# A minibinder against a helical face of a DNA specificity protein

The binder covers a helical surface where leucines, an isoleucine and a tryptophan lie among charged and polar side chains. That surface belongs to a Pseudomonadaceae protein containing a type I restriction modification DNA specificity domain. All structures and binding effects here are computed, not measured.

Target: MPNPSFKLSDVADVRSGYTFRGALEHDPAGDIRVLQIKDLRQSSAIEPDTLTAVSWDARTSPPLLQSGDIAVIARGDNNKAALFTGQQPVVATSQFFIVSTKKQDVLPEYLCWLINLPQSQRSLERSGSAIQAISKASLMDMKIPLPPLATQQKLIALQALWDEEDELITRLQTNREQMLQGIYQHLIKD

Starting binder: MESMFDKFIENFENLPPEEVLELLDVHLRILQIALEILDPDSEVGKEVKKAYDKAVKLYEKYKKKQ

The binder has 66 residues, so every higher number belongs to the target. Its second helix runs along the site from target Leu172 to Lys154. Each round mutates the parent, the best design so far.

## The contacts around Leu172

Q: What happens with glutamate in place of Phe8 in helix 1 and valine in place of Leu23 in helix 2?

A: The pair is predicted to bind better and becomes the parent. Position 8 trades contact with target Glu165 for a hydrogen bond to Gln173. Val23 keeps Leu168 and adds Leu172, while binder Phe5 gains Glu165 and Phe12 gains Leu172. Either mutation could be responsible.

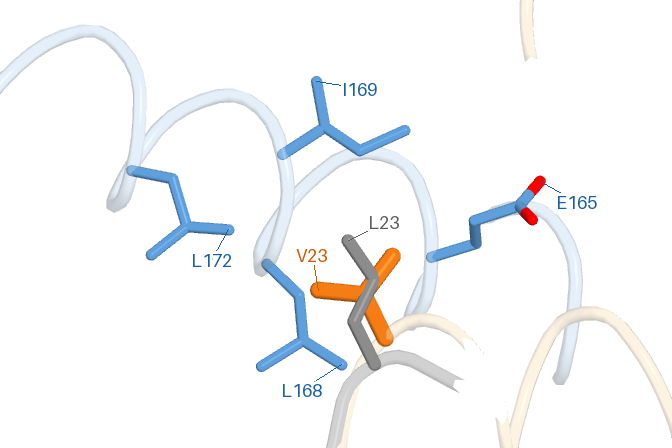
Valine in place of Leu23 near Leu168 and Leu172, with the old side chain gray, the new one orange and target residues blue. Dashes in these pictures mark polar contacts in a single prediction; the text counts only contacts that most of the models share.

Q: And phenylalanine in place of Leu15, in the binder's loop?

A: Predicted affinity holds about steady, so the parent stays. Both side chains rest against target Leu172. Binder Glu8 gains Ile169, but Phe5 and Phe12 lose their recently added contacts.

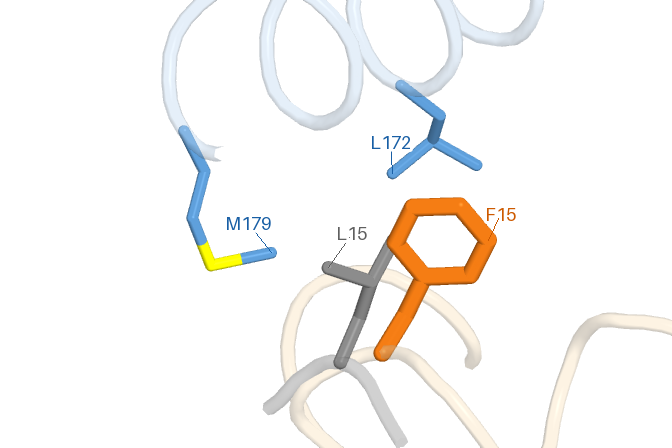
Phenylalanine in place of Leu15, with target Leu172 and Met179.

## Along helix 2

Q: What does lysine in place of Glu36 do?

A: It is predicted to bind far worse, with no reliable pose. Glu36 forms a salt bridge with target Lys154, which a second positive charge cannot replace.

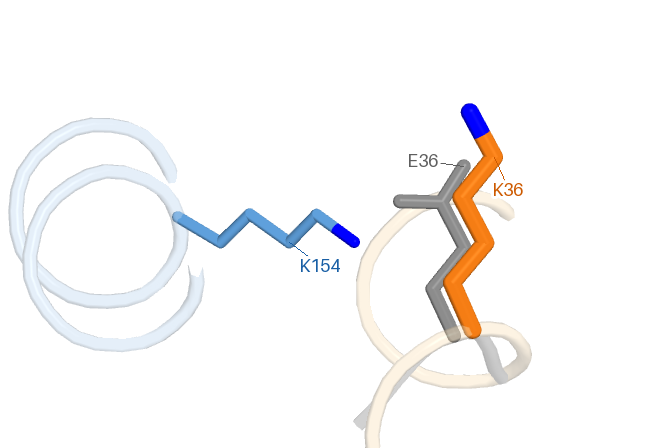
Lysine in place of Glu36 near target Lys154, laid onto the parent's pose.

Q: What if Lys36 comes with serine in place of Ile30 and leucine in place of Ile33?

A: The trio comes out about level and is not kept. Of Ile30's partners, Leu158, Leu161, Trp162 and Glu165, serine retains only Leu161. Leu33 adds Ala157, and Lys36 just grazes Lys154. These contacts do not explain the recovery, but the salt bridge is evidently not always essential.

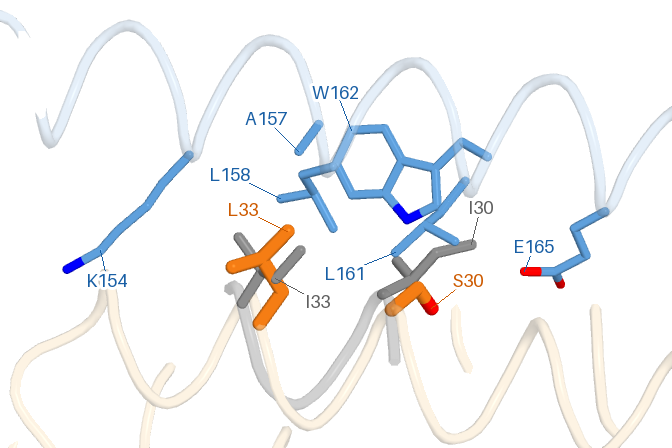
Serine in place of Ile30 and leucine in place of Ile33, with target Ala157, Leu158, Leu161 and Trp162.

Q: How does isoleucine fare in place of Val26?

A: Predicted affinity falls, and the placement becomes uncertain. Val26 nestles among target Leu161, Glu164, Glu165 and Leu168, where an extra carbon may not fit.

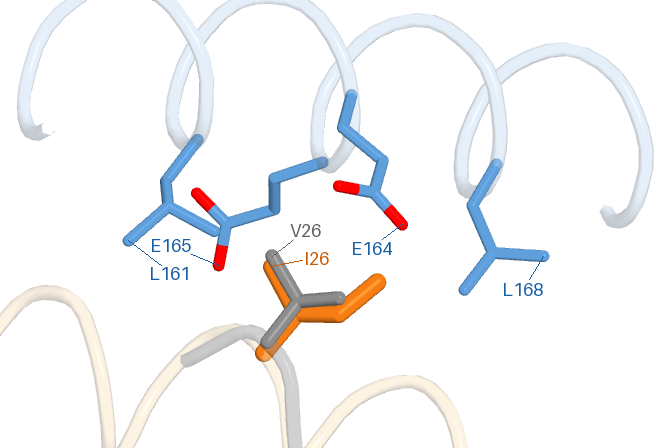
Isoleucine in place of Val26, with target Leu161, Glu164, Glu165 and Leu168.

## Helices 1 and 2 side by side

Q: What about tyrosine in place of Phe12, in helix 1?

A: It is predicted to weaken binding, and no clear pose emerges. Phe12 meets target Ile169, Leu172 and Gln173, a largely greasy setting that may suit the added hydroxyl poorly.

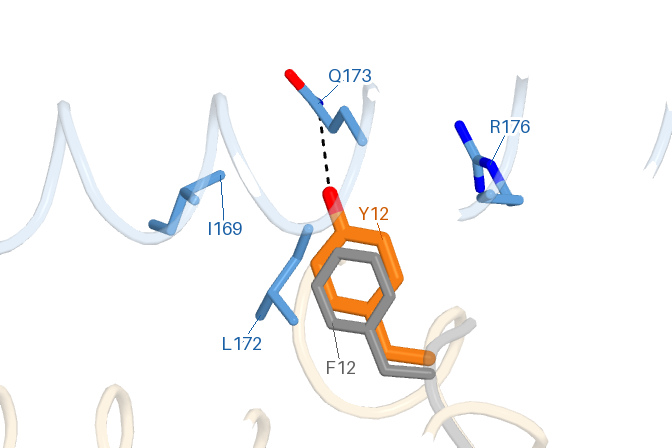
Tyrosine in place of Phe12, with target Ile169, Leu172 and Gln173.

Q: What follows from arginine in place of Glu19 and aspartate in place of Glu22?

A: The pair comes out far behind in the prediction, without a dependable pose. In the parent, Glu19 leans on target Leu172, while Glu22 touches Leu168 and pairs with Arg171. Aspartate may be too short for that, and Arg19 may repel Arg171.

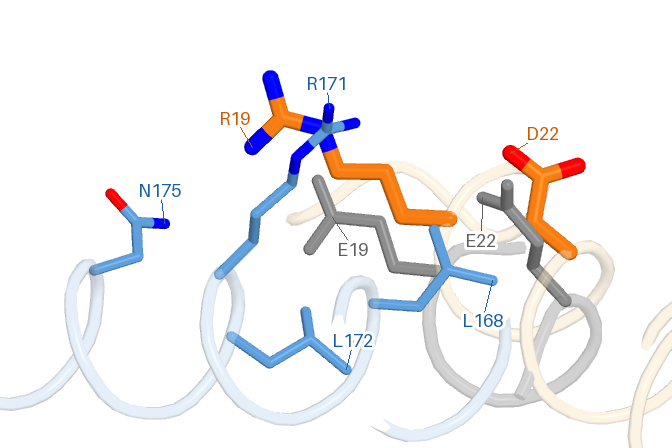
Arginine in place of Glu19 and aspartate in place of Glu22, with target Leu168, Arg171 and Leu172.

Q: And lysine in place of Arg29, alanine in place of Ile33 and lysine in place of Tyr62?

A: This variant is predicted to bind worse, its position unresolved. Arg29 lies against target Leu161, and Ile33 against Lys154 and Leu158, so hydrophobic contact may be lost. Tyr62, in helix 3, has no lasting target contact but could support the fold.

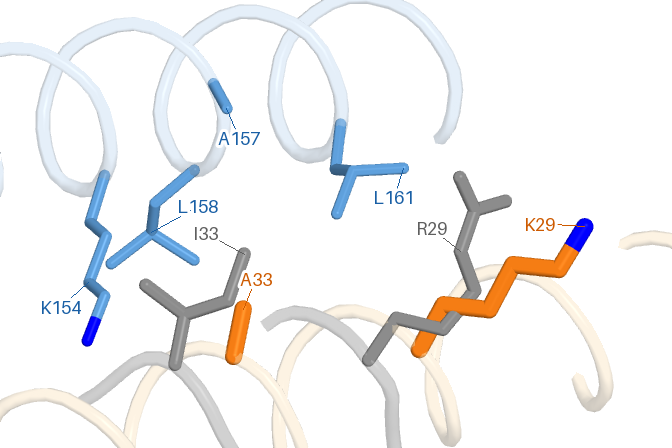
Lysine in place of Arg29 and alanine in place of Ile33, with target Lys154, Leu158 and Leu161.

Q: What comes of asparagine in place of Phe5 and valine in place of Arg29?

A: Predicted affinity falls sharply, and the pose is doubtful. Phe5 covers target Glu165 and Ile169, and Arg29 reaches Leu161. Both replacements are shorter, though the blame cannot be divided.

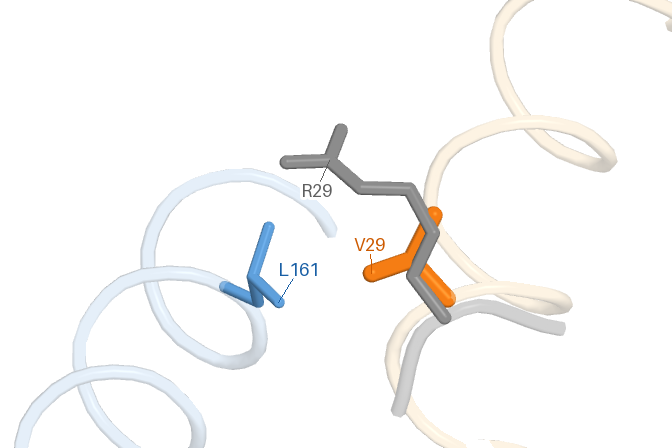
Valine in place of Arg29, with target Leu161.

## Helix 1 and the patch near Lys154

Q: What about phenylalanine in place of Glu8, arginine in place of Asn11 and glycine in place of Asn14?

A: The trio comes out ahead in the prediction and becomes the parent. Phe8 gives up the Gln173 hydrogen bond and returns to Glu165. Arg11 brushes Arg176, as asparagine did, and also Ile169. Position 14 stays clear of the target, though glycine may ease the loop's turn. Binder Phe5, Leu15 and Val26 each lose a contact while Glu36 lies closer to Lys154, leaving no obvious cause.

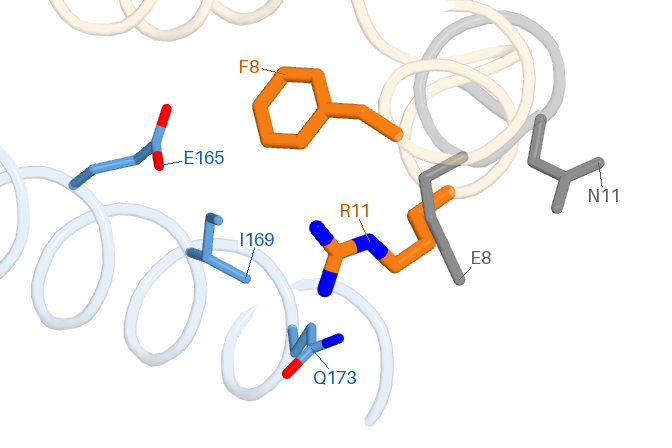
Phenylalanine in place of Glu8 and arginine in place of Asn11, with target Glu165, Ile169 and Gln173, and the old binder laid onto the new pose.

Q: How do serine in place of Phe8, aspartate in place of Glu19 and tyrosine in place of Ile33 fare?

A: They are predicted to weaken binding greatly. Asp19 keeps Leu172 and Tyr33 adds Leu161, but Ser8 leaves Glu165 and only skims Ile169 and Gln173. Binder Phe12 loses Ile169, and Arg11 approaches the like-charged Arg176. A loosened helix 1 may outweigh gains along helix 2.

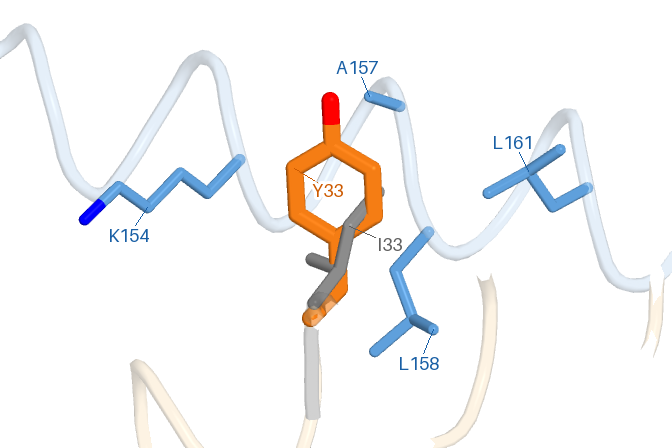
Tyrosine in place of Ile33, with target Lys154, Ala157, Leu158 and Leu161.

Q: And lysine in place of Glu22, with leucine in place of both Ile33 and Ile37?

A: The variant is predicted to bind worse. The leucines keep the same partners, from Lys154 to Leu158, although binder Glu36 fits less closely against Lys154. Lys22 loses the Arg171 salt bridge and most contact with Leu168, making it the likeliest cause.

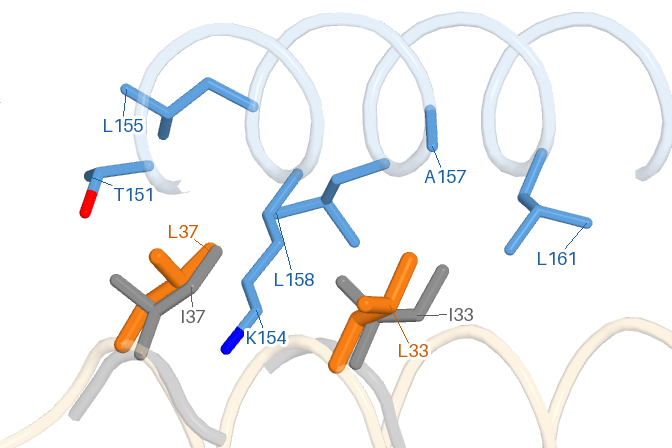
Leucine in place of Ile33 and Ile37, with target Lys154, Leu155, Ala157 and Leu158.

## The loop and its neighbors

Q: What does phenylalanine in place of Leu15 do in this parent?

A: It is predicted to bind far better and is carried forward. Leu15 now hardly reaches target Leu172 and Arg176, whereas Phe15 settles against Arg176, whose long, flat-tipped side chain suits an aromatic ring. The same mutation made little difference earlier, so its value seems to depend on its neighbors.

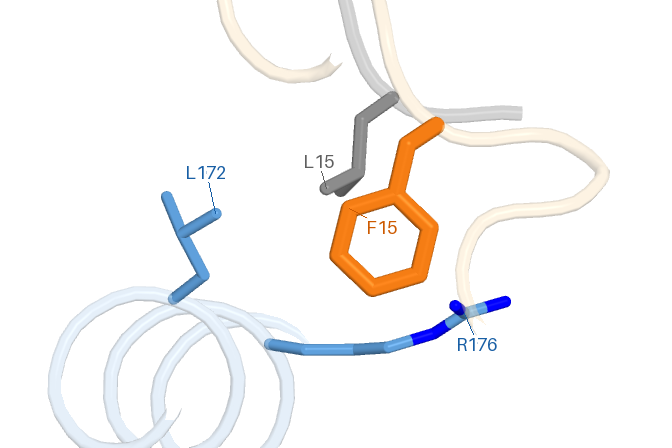
Phenylalanine in place of Leu15, with target Leu172 and Arg176.

Q: What about tyrosine in place of Phe12 with threonine in place of Glu19?

A: Predicted affinity falls steeply, leaving no trustworthy pose. The parent's contacts with target Ile169 and Leu172 are both at stake. Tyrosine is already unfavorable alone, and threonine may add to the cost.

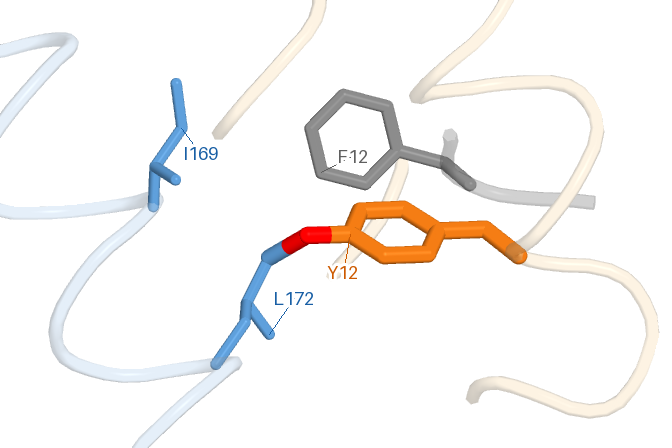
Tyrosine in place of Phe12, with target Ile169 and Leu172.

Q: And valine in place of both Phe12 and Ile33, with serine in place of Pro16?

A: Predicted binding is about unchanged, and the parent stays. Val12 loses Ile169, Val33 loses Ala157, and loop position 16 remains off the target. Binder Phe8 loses its contacts too, but Arg11 takes up Ile169 and forms salt bridges with Glu165 and Asp166, perhaps compensating.

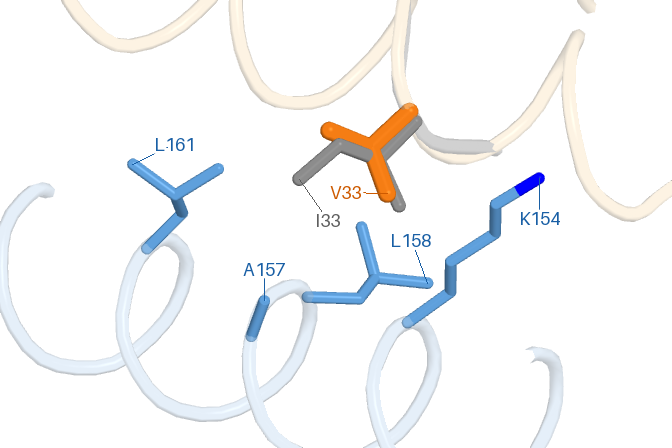
Valine in place of Ile33, with target Lys154, Ala157 and Leu158.

## The whole interface

The best design, predicted to bind far better than the start and in a confident pose, carries Arg11, Gly14, Phe15 and Val23, with Phe8 restored.

Final binder: MESMFDKFIERFEGFPPEEVLEVLDVHLRILQIALEILDPDSEVGKEVKKAYDKAVKLYEKYKKKQ

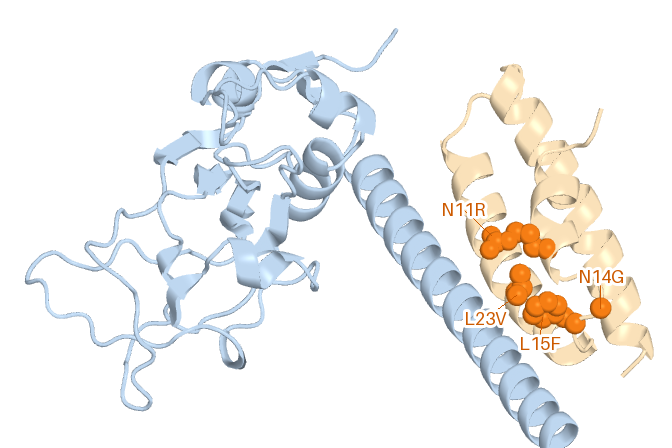
The final complex, with the target pale blue, the binder pale orange and side chains that differ from the start as orange spheres.

The predictions favor a hydrophobic stripe on helix 2: Val23 against target Leu168, a compact Val26 against Glu164 and Glu165, and Ile30, Ile33 and Ile37 spanning Trp162 to Lys154. Positions 30 and 33 tolerate some change in combination. Around the stripe, binder Glu22 pairs with Arg171, Glu36 with Lys154 and Arg29 with Glu164, while His27 hydrogen-bonds to Glu165 and Glu19 rests on Leu172.

Beside helix 2, the predictions favor phenylalanines at 8 and 12 over target Ile169 and, in this setting, at 15 against Arg176. They disfavor isoleucine at 26, tyrosine at 12 and lysine alone at 36. Replacing Glu19, Glu22 or Arg29 also looks risky, though each is tested only alongside other mutations.